# Designing a minibinder against a Thalassomonas protein

A surface that mixes exposed nonpolar side chains with acidic ones poses a chemical problem: a binder must cover the greasy patches without stranding nearby charges away from water. The target here, a carboxypeptidase regulatory-like domain-containing protein from Thalassomonas, presented such a surface across its strands and loops.

Target sequence: MFGLLFKYTIDLCPEIRGRMTYKGKPITNLEVSRSLTYSDEDEEVDTTITDNDGFFSFPKAQMKSRLPASIFHEPVIRQVLVLNYQDKNYLVWHFTQKQIKPHLAIVNILKQLDVELTNSEIYHDFENIEEPGKLHTAVGICRWENDFKDTQP

Starting minibinder, 88 residues: QRLKEIKELMFALLDEADDEIEAFQRENPGSKVSAQEIIQQARRMIEKVLALGREQGLSPDDPIVQYFVRKIIKRYAFLYRLTQYKQQ

The two are predicted to dock like this:
Amino acid sequence: MFGLLFKYTIDLCPEIRGRMTYKGKPITNLEVSRSLTYSDEDEEVDTTITDNDGFFSFPKAQMKSRLPASIFHEPVIRQVLVLNYQDKNYLVWHFTQKQIKPHLAIVNILKQLDVELTNSEIYHDFENIEEPGKLHTAVGICRWENDFKDTQP
Amino acid sequence: QRLKEIKELMFALLDEADDEIEAFQRENPGSKVSAQEIIQQARRMIEKVLALGREQGLSPDDPIVQYFVRKIIKRYAFLYRLTQYKQQ
Repeated sequence: MFGLLFKYTIDLCPEIRGRMTYKGKPITNLEVSRSLTYSDEDEEVDTTITDNDGFFSFPKAQMKSRLPASIFHEPVIRQVLVLNYQDKNYLVWHFTQKQIKPHLAIVNILKQLDVELTNSEIYHDFENIEEPGKLHTAVGICRWENDFKDTQP
Repeated sequence: QRLKEIKELMFALLDEADDEIEAFQRENPGSKVSAQEIIQQARRMIEKVLALGREQGLSPDDPIVQYFVRKIIKRYAFLYRLTQYKQQ
């Protein structure tokens, strides 16, 4: 009875802050799209626009759901940042969060995205702060400060 | 009890699919990805779900089997969607 009425808070994505540049120059008035998908069912899309210095932001995103009470629940949240610039599509960020709460490393990274559009799309492997010895993987053209550099074998 | 075991085995297949998708993406960074290759990988993983269902005495039409087949399909559909952002 009560279990059917209870809703859990799902943290879909932390706040995002970043800067867009092309060949080192800030890109103004550029629309950026964020797509968030929970459990491969409920997609939320929002957009923002870069300012005169190329900065953009997205607020923290959350939702309510009863799915965590299901025995088949899979806490999978897909985070995607994309944009189109001069008729070319760019994957800025993609990460799959496998829990309904944020990962600390992802919270820290997403506050400081450096997005130079001439960067190649690469895979970033970085330490899971909550589970030392385990790695997170994200993909895209964005970069961030050296505290989260790829751990290369 | 038996349902819990079936669930755990099925989620292990979803984890396997995630690992294969990641490996596939790493081998093909920033390049075109064939829809046919994605479909082939999806079909192979669907066959594994169906086979696991049979081993557990479940028909292909069983709601549990169909639930996990759908999860496989959605994972590879998402992979395909990501490849659309890698095209110029």

All structures and effects on binding described here were a model's predictions, presumably reasonable but never measured.

In the starting complex, binder helices 1 and 3 met around target F72. Helix 3 also ran past target D40 and across the strands, while the end of helix 1 reached target Y123. Each variant was made from the best design so far, called the baseline, and compared with it. Substitutions always refer to the binder.

1. D15Q and P29V in the binder were predicted to strengthen binding. In the binder's loop, P29 had only grazed target E121, whereas V29 packed against target E121 and Y123. On helix 1, D15 had no steady partner, and Q15 just reached target K98. The added loop packing offered a plausible explanation, although the substitutions were not tested separately. Both entered the baseline.

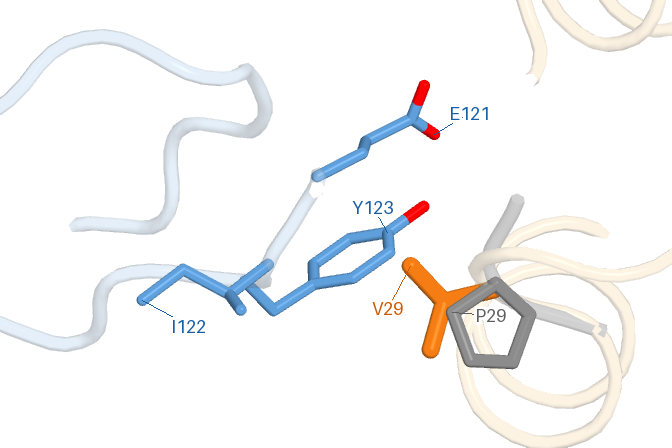
P29V beside target E121, I122 and Y123, with the old side chain gray, the new one orange and target residues blue. Only one of the repeated predictions is pictured each time, with dashes for its possible hydrogen bonds; a bond that most other predictions lack is treated as absent in the text.

2. Predicted affinity for R75F, K86P and Q88L: severely compromised. Binder R75, on helix 3, had formed salt bridges with target D40 and E74. In the binder's tail, K86 had paired with target E121 and Q88 had brushed target K88. The variant could not be placed reliably, so its contacts were unknown, but neither phenylalanine nor proline can supply the lost positive charge. The baseline stood.

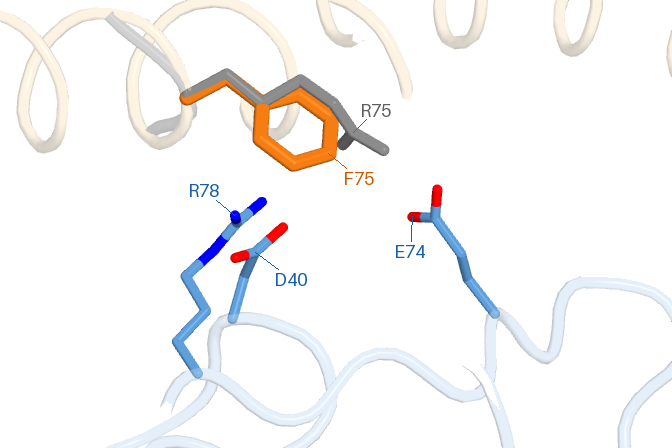
R75F near target D40, E74 and R78, with the variant laid onto the earlier design's pose.

3. For the V29D and Y67A variant, the computed verdict was an impaired binder. D29 gave up valine's packing against target E121 and Y123 and put a negative charge beside that glutamate. On helix 3, A67 lost tyrosine's contact with target F72. Binder K71 and R75 also lost bonds to target S39 and D40, respectively. Repulsion and reduced packing may both have contributed, and neither substitution was kept.

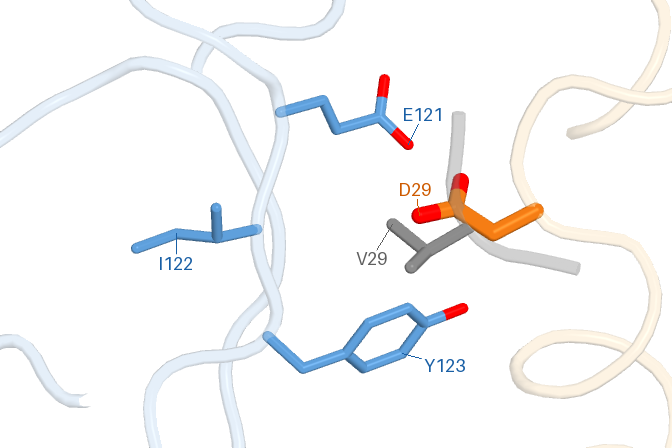
V29D with target E121, I122 and Y123.

4. With R26I and K74N, the binder was predicted to hold the target less firmly. On helix 1, I26 still lay against target Y123 but lacked arginine's salt bridge to target D125 and hydrogen bond to target T137. On helix 3, N74 still touched target D40 but lost lysine's hydrogen bond to its backbone. Packing alone apparently could not replace these polar interactions. The baseline was retained.

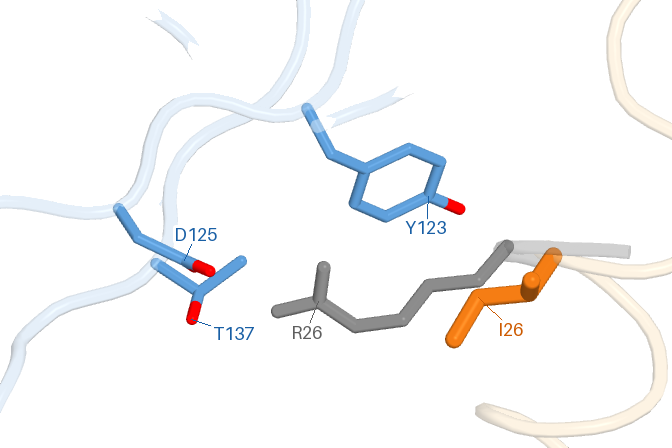
R26I with target Y123, D125 and T137.

5. D18S, L82F and Q87E in the binder were predicted to weaken binding greatly. On helix 1, S18 escaped aspartate's repulsion from target E74 but lost its salt bridge to target K98. On helix 3, F82 met target L91 and H94 just as leucine had, while E87 in the tail lost a faint contact with target K88. The missing bridge or a poor fit for the larger ring might have mattered, but the contacts did not explain so large a drop. None was kept.

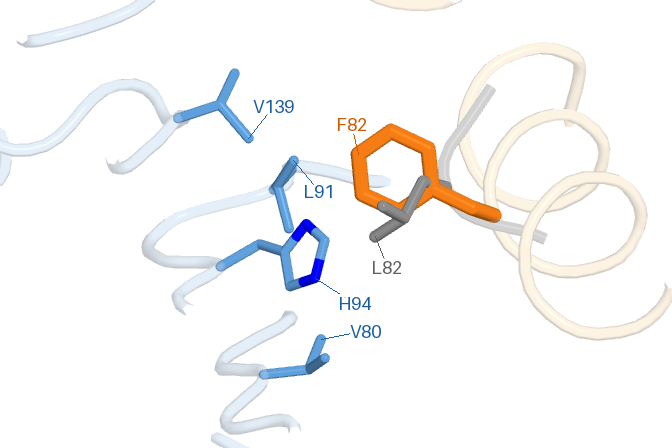
L82F among target V80, L91, H94 and V139.

6. Modelled affinity for R26L and Q84N: severely compromised. Binder L26 preserved the packing against target Y123 but lost the bonds to target D125 and T137. Shortening Q84 on helix 3 removed only a glancing contact with target N89. This suggested that arginine's charged tip mattered, although the second substitution prevented a firm assignment. The baseline stayed.

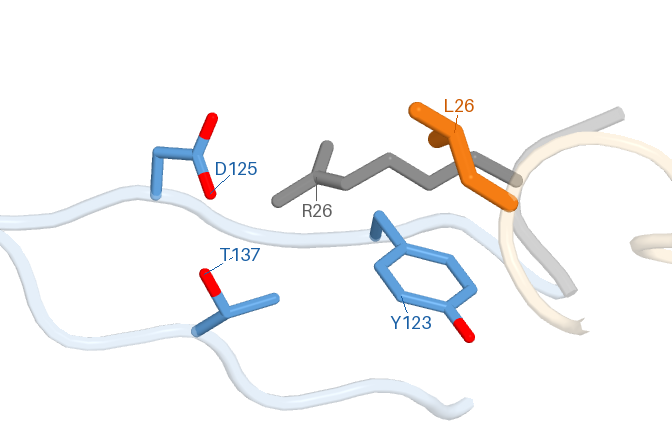
R26L with target Y123, D125 and T137.

7. The V29M and R75Y variant was modelled as an impaired binder. M29 extended the binder loop's packing to target I122. Binder Y75 hydrogen-bonded to target E74, but arginine's salt bridges to target D40 and E74 were gone. Other contacts shifted in both directions. A neutral hydroxyl was probably a poor replacement for a cation between carboxylates, and the variant was set aside.

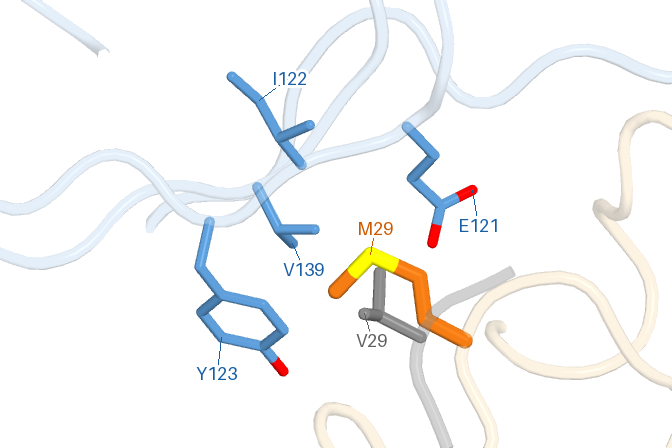
V29M with target E121, I122, Y123 and V139.

8. With Y67L, R75S and L82P, all on helix 3, the binder was expected to hold the target far less firmly. L67 still packed against target F72. S75 exchanged arginine's salt bridges for a hydrogen bond to target R78, and P82 lost target L91 and scarcely reached target H94. Proline also lacks the backbone NH that a helix uses for hydrogen bonding, so it may have strained the fold. The baseline was unchanged.

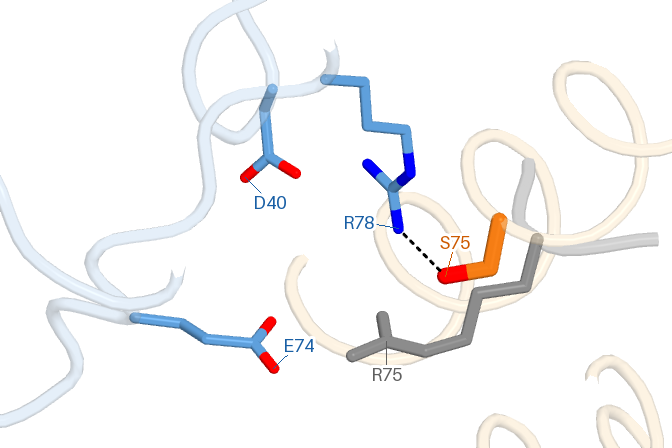
R75S with target D40, E74 and R78.

9. A17Y, L79Y and Q88E in the binder strengthened predicted binding. Position 17 on helix 1 had no steady target contact before or after. On helix 3, Y79 lightly touched target R78, where leucine had no partner, and E88 brushed target K88 as glutamine had. These contacts explained little. The benefit may have been indirect, since binder Q15 gained a hydrogen bond to target K98 and binder D18 a salt bridge to target R78. All three substitutions were carried forward.

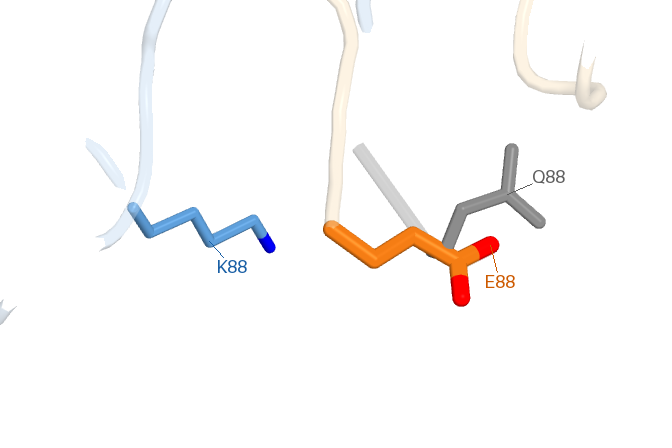
Q88E beside target K88.

10. Predicted affinity for K7A, F11I and Q25M, all on helix 1: improved. A7 still packed against target I71 and F72, though without lysine's hydrogen bond to the I71 backbone. I11 retained phenylalanine's contacts with target F72 and E74, and position 25 remained marginal to target Y123. Binder Q15 switched its hydrogen bond from target K98 to E74. Smaller side chains perhaps let the helix settle more comfortably against this target loop. All three joined the baseline.

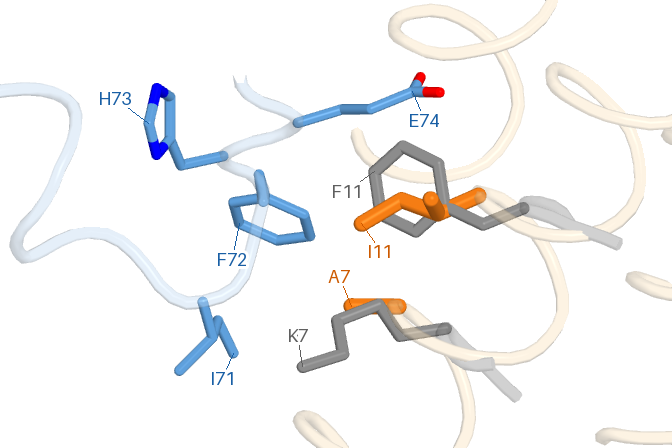
F11I and K7A with target I71, F72, H73 and E74.

11. For I64V and Q87R, the computed verdict was a roughly equivalent binder. On helix 3, valine maintained isoleucine's packing against target F72 despite being one carbon smaller. In the tail, R87 just reached target N89, where glutamine had no steady contact. The interface had changed little, and the baseline was kept.

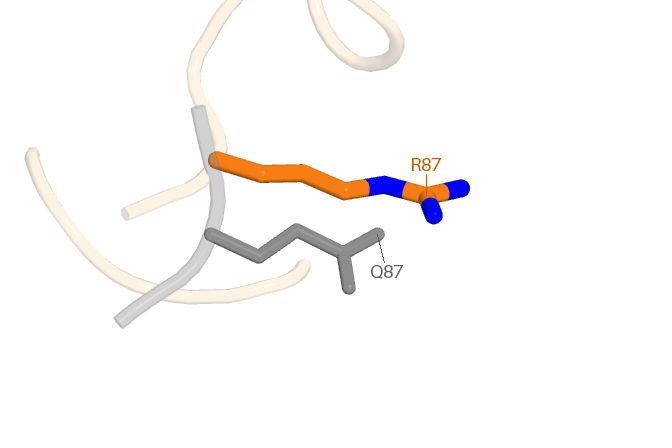
Q87R, with no target residue close enough to be drawn.

12. With F68Y and Q87R, the modelled binder held the target about as firmly. On helix 3, Y68 kept its packing against target F72 and added a hydrogen bond to that residue's backbone. R87 now lay against target Y90 and bonded to the backbone of target L117 and N119. However, binder L3 and A7 lost target I71, and binder Y67 lost target F72. Gains and losses may have cancelled, and neither substitution was adopted.

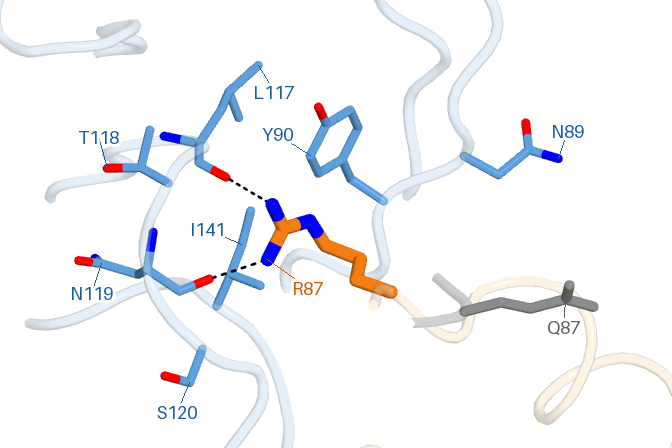
Q87R with target residues including N89, Y90, L117 and N119.

13. R26M, Y79W and L82N in the binder were predicted to weaken binding. M26 stayed against target Y123 without the salt bridge to target D125. Binder Y79, which by now hydrogen-bonded to target R78, gave way to a tryptophan packed against target H94. N82 lost leucine's packing with target V80, L91 and H94, retaining only a trace of the V80 contact. A polar amide probably suited that largely nonpolar patch poorly. The baseline stood.

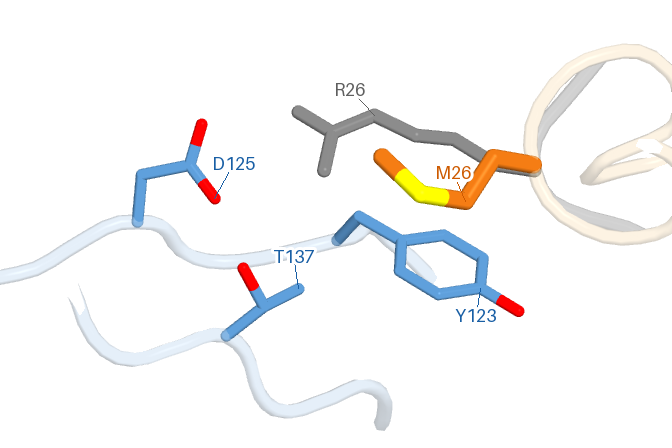
R26M with target Y123, D125 and T137.

14. Computed affinity for E22K and R26T: compromised. Position 22 on helix 1 traded faint contacts with target R78, T96 and Y123 for an equally faint one with target T137. T26 packed against target Y123 and P153 but lost the bridge to target D125. A new positive charge one helical turn away apparently did not stand in for arginine. Neither was kept.

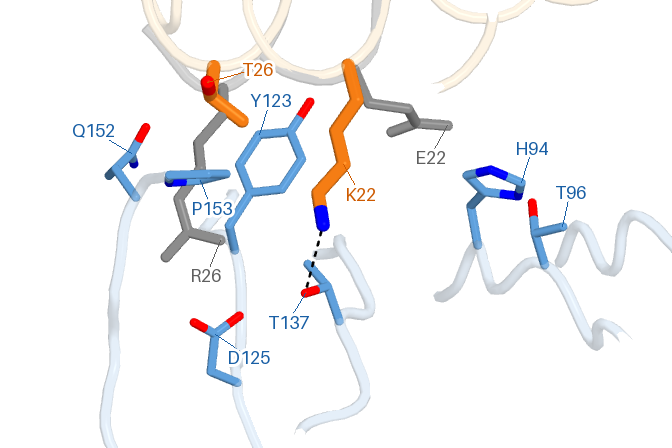
R26T and E22K with target residues including Y123, D125, T137 and P153.

15. The M25L, Y67M and F68M variant was predicted to be a roughly equivalent binder. L25, like methionine, only grazed target Y123. On helix 3, both new methionines packed against target F72 as the aromatic rings had. This suggested that flexible nonpolar side chains could cover that phenylalanine about as well as rings. With no clear gain, the baseline remained.

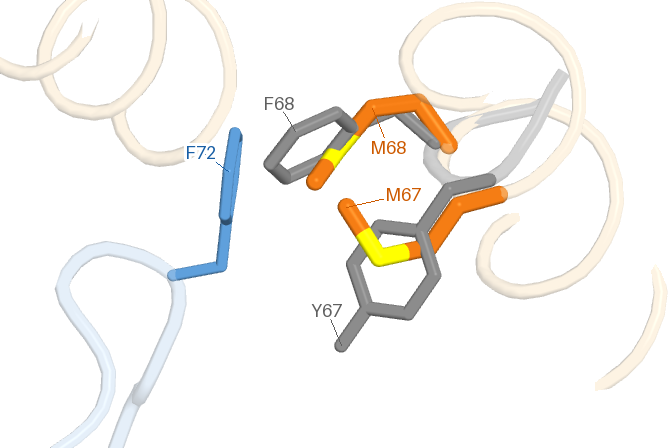
Y67M and F68M around target F72.

16. With L3F, R26M and K71E, the binder was predicted to hold the target less firmly. On helix 1, F3 only skimmed target I71 and F72, whereas leucine had packed against the former. M26 again lacked the bridge to target D125. On helix 3, E71 lost lysine's salt bridge to target D40 and hydrogen bond to the target S39 backbone, as might be expected of an acid facing an acidic loop. Any of these losses could have contributed, and the variant was dropped.

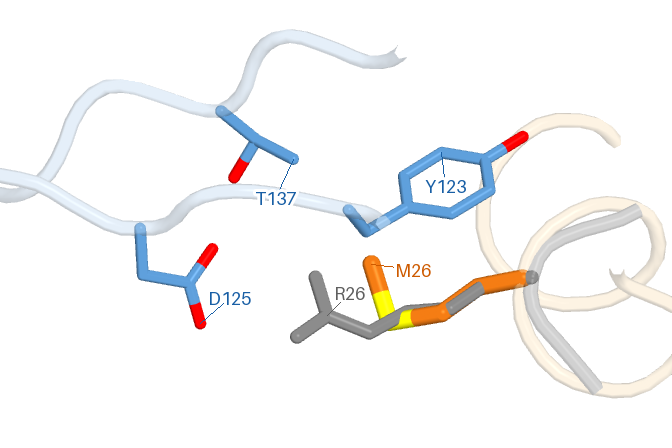
R26M beside target Y123, D125 and T137.

17. K4R and V33I in the binder left predicted binding about as it was. On helix 1, R4 touched target I71 more lightly than lysine had. Loop position 33 made no steady target contact with either side chain. Both substitutions were conservative and peripheral, which probably explained the result. Neither was carried forward.

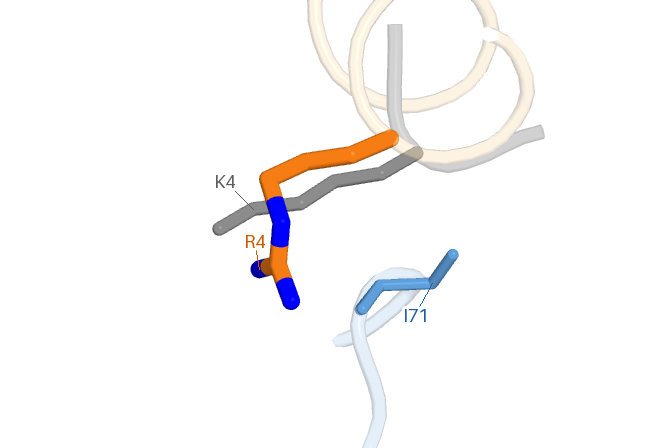
K4R beside target I71.

18. Predicted affinity for I11E, V29K and R75Y: severely compromised. E11 lost isoleucine's packing against target F72 and, although it bonded to the backbone of target E74, brought like charges together there. K29 kept target Y123 and exchanged packing against target E121 for a salt bridge to target D150. Y75 lost the bridges to target D40 and E74 and merely brushed target V76 and R78. Adding an acid while removing a cation near target E74 was probably costly. The baseline stood.

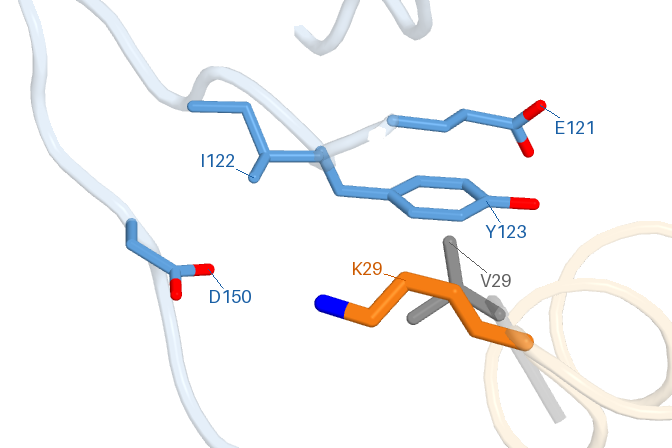
V29K with target E121, I122, Y123 and D150.

The best design overall was variant 10, which carried K7A, F11I, D15Q, A17Y, Q25M, P29V, L79Y and Q88E. It was predicted to bind far better than the starting design, with a confidently modelled interface.

Final sequence: QRLKEIAELMIALLQEYDDEIEAFMRENVGSKVSAQEIIQQARRMIEKVLALGREQGLSPDDPIVQYFVRKIIKRYAFYYRLTQYKQE

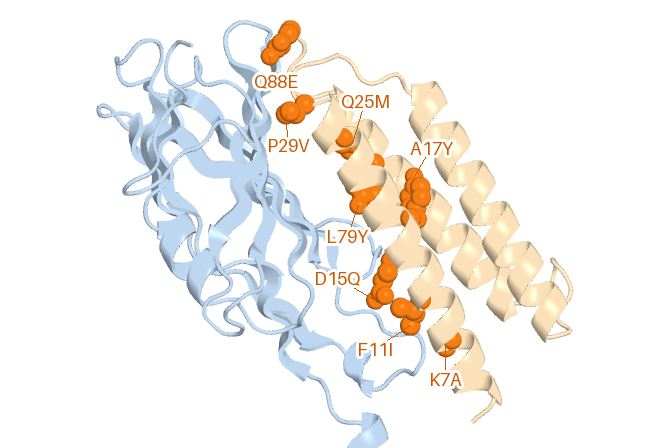
The final complex, with the target pale blue, the binder pale orange and side chains that differ from the start as orange spheres.

The predictions favored positive charges facing the target's acids: binder R26 at target D125, binder R75 at target D40 and E74, and binder K71 at target D40. Every variant that replaced one of these fared worse, though always alongside other substitutions. Binder R81 also paired with target E43 but was never varied. Neutral hydrogen-bonding groups appeared to suit binder positions 15 and 79, facing target E74 and R78.

The predictions also favored nonpolar cover in three places. Around target I71 and F72, binder positions 3, 7, 11, 64, 67 and 68 supplied it, with smaller side chains accepted at 7, 11 and 64 and methionine tolerated at 67 and 68. Over the target's strands, binder F78, L82 and Y85 did the packing, and no variant that replaced the leucine matched its baseline. Beside target E121 and Y123, the preferred designs had a compact valine at binder position 29.

On this computed evidence, the things to avoid were acids at binder positions 11, 29 and 71, neutral replacements for the arginines at 26 and 75, and aromatic, polar or helix-breaking residues at 82.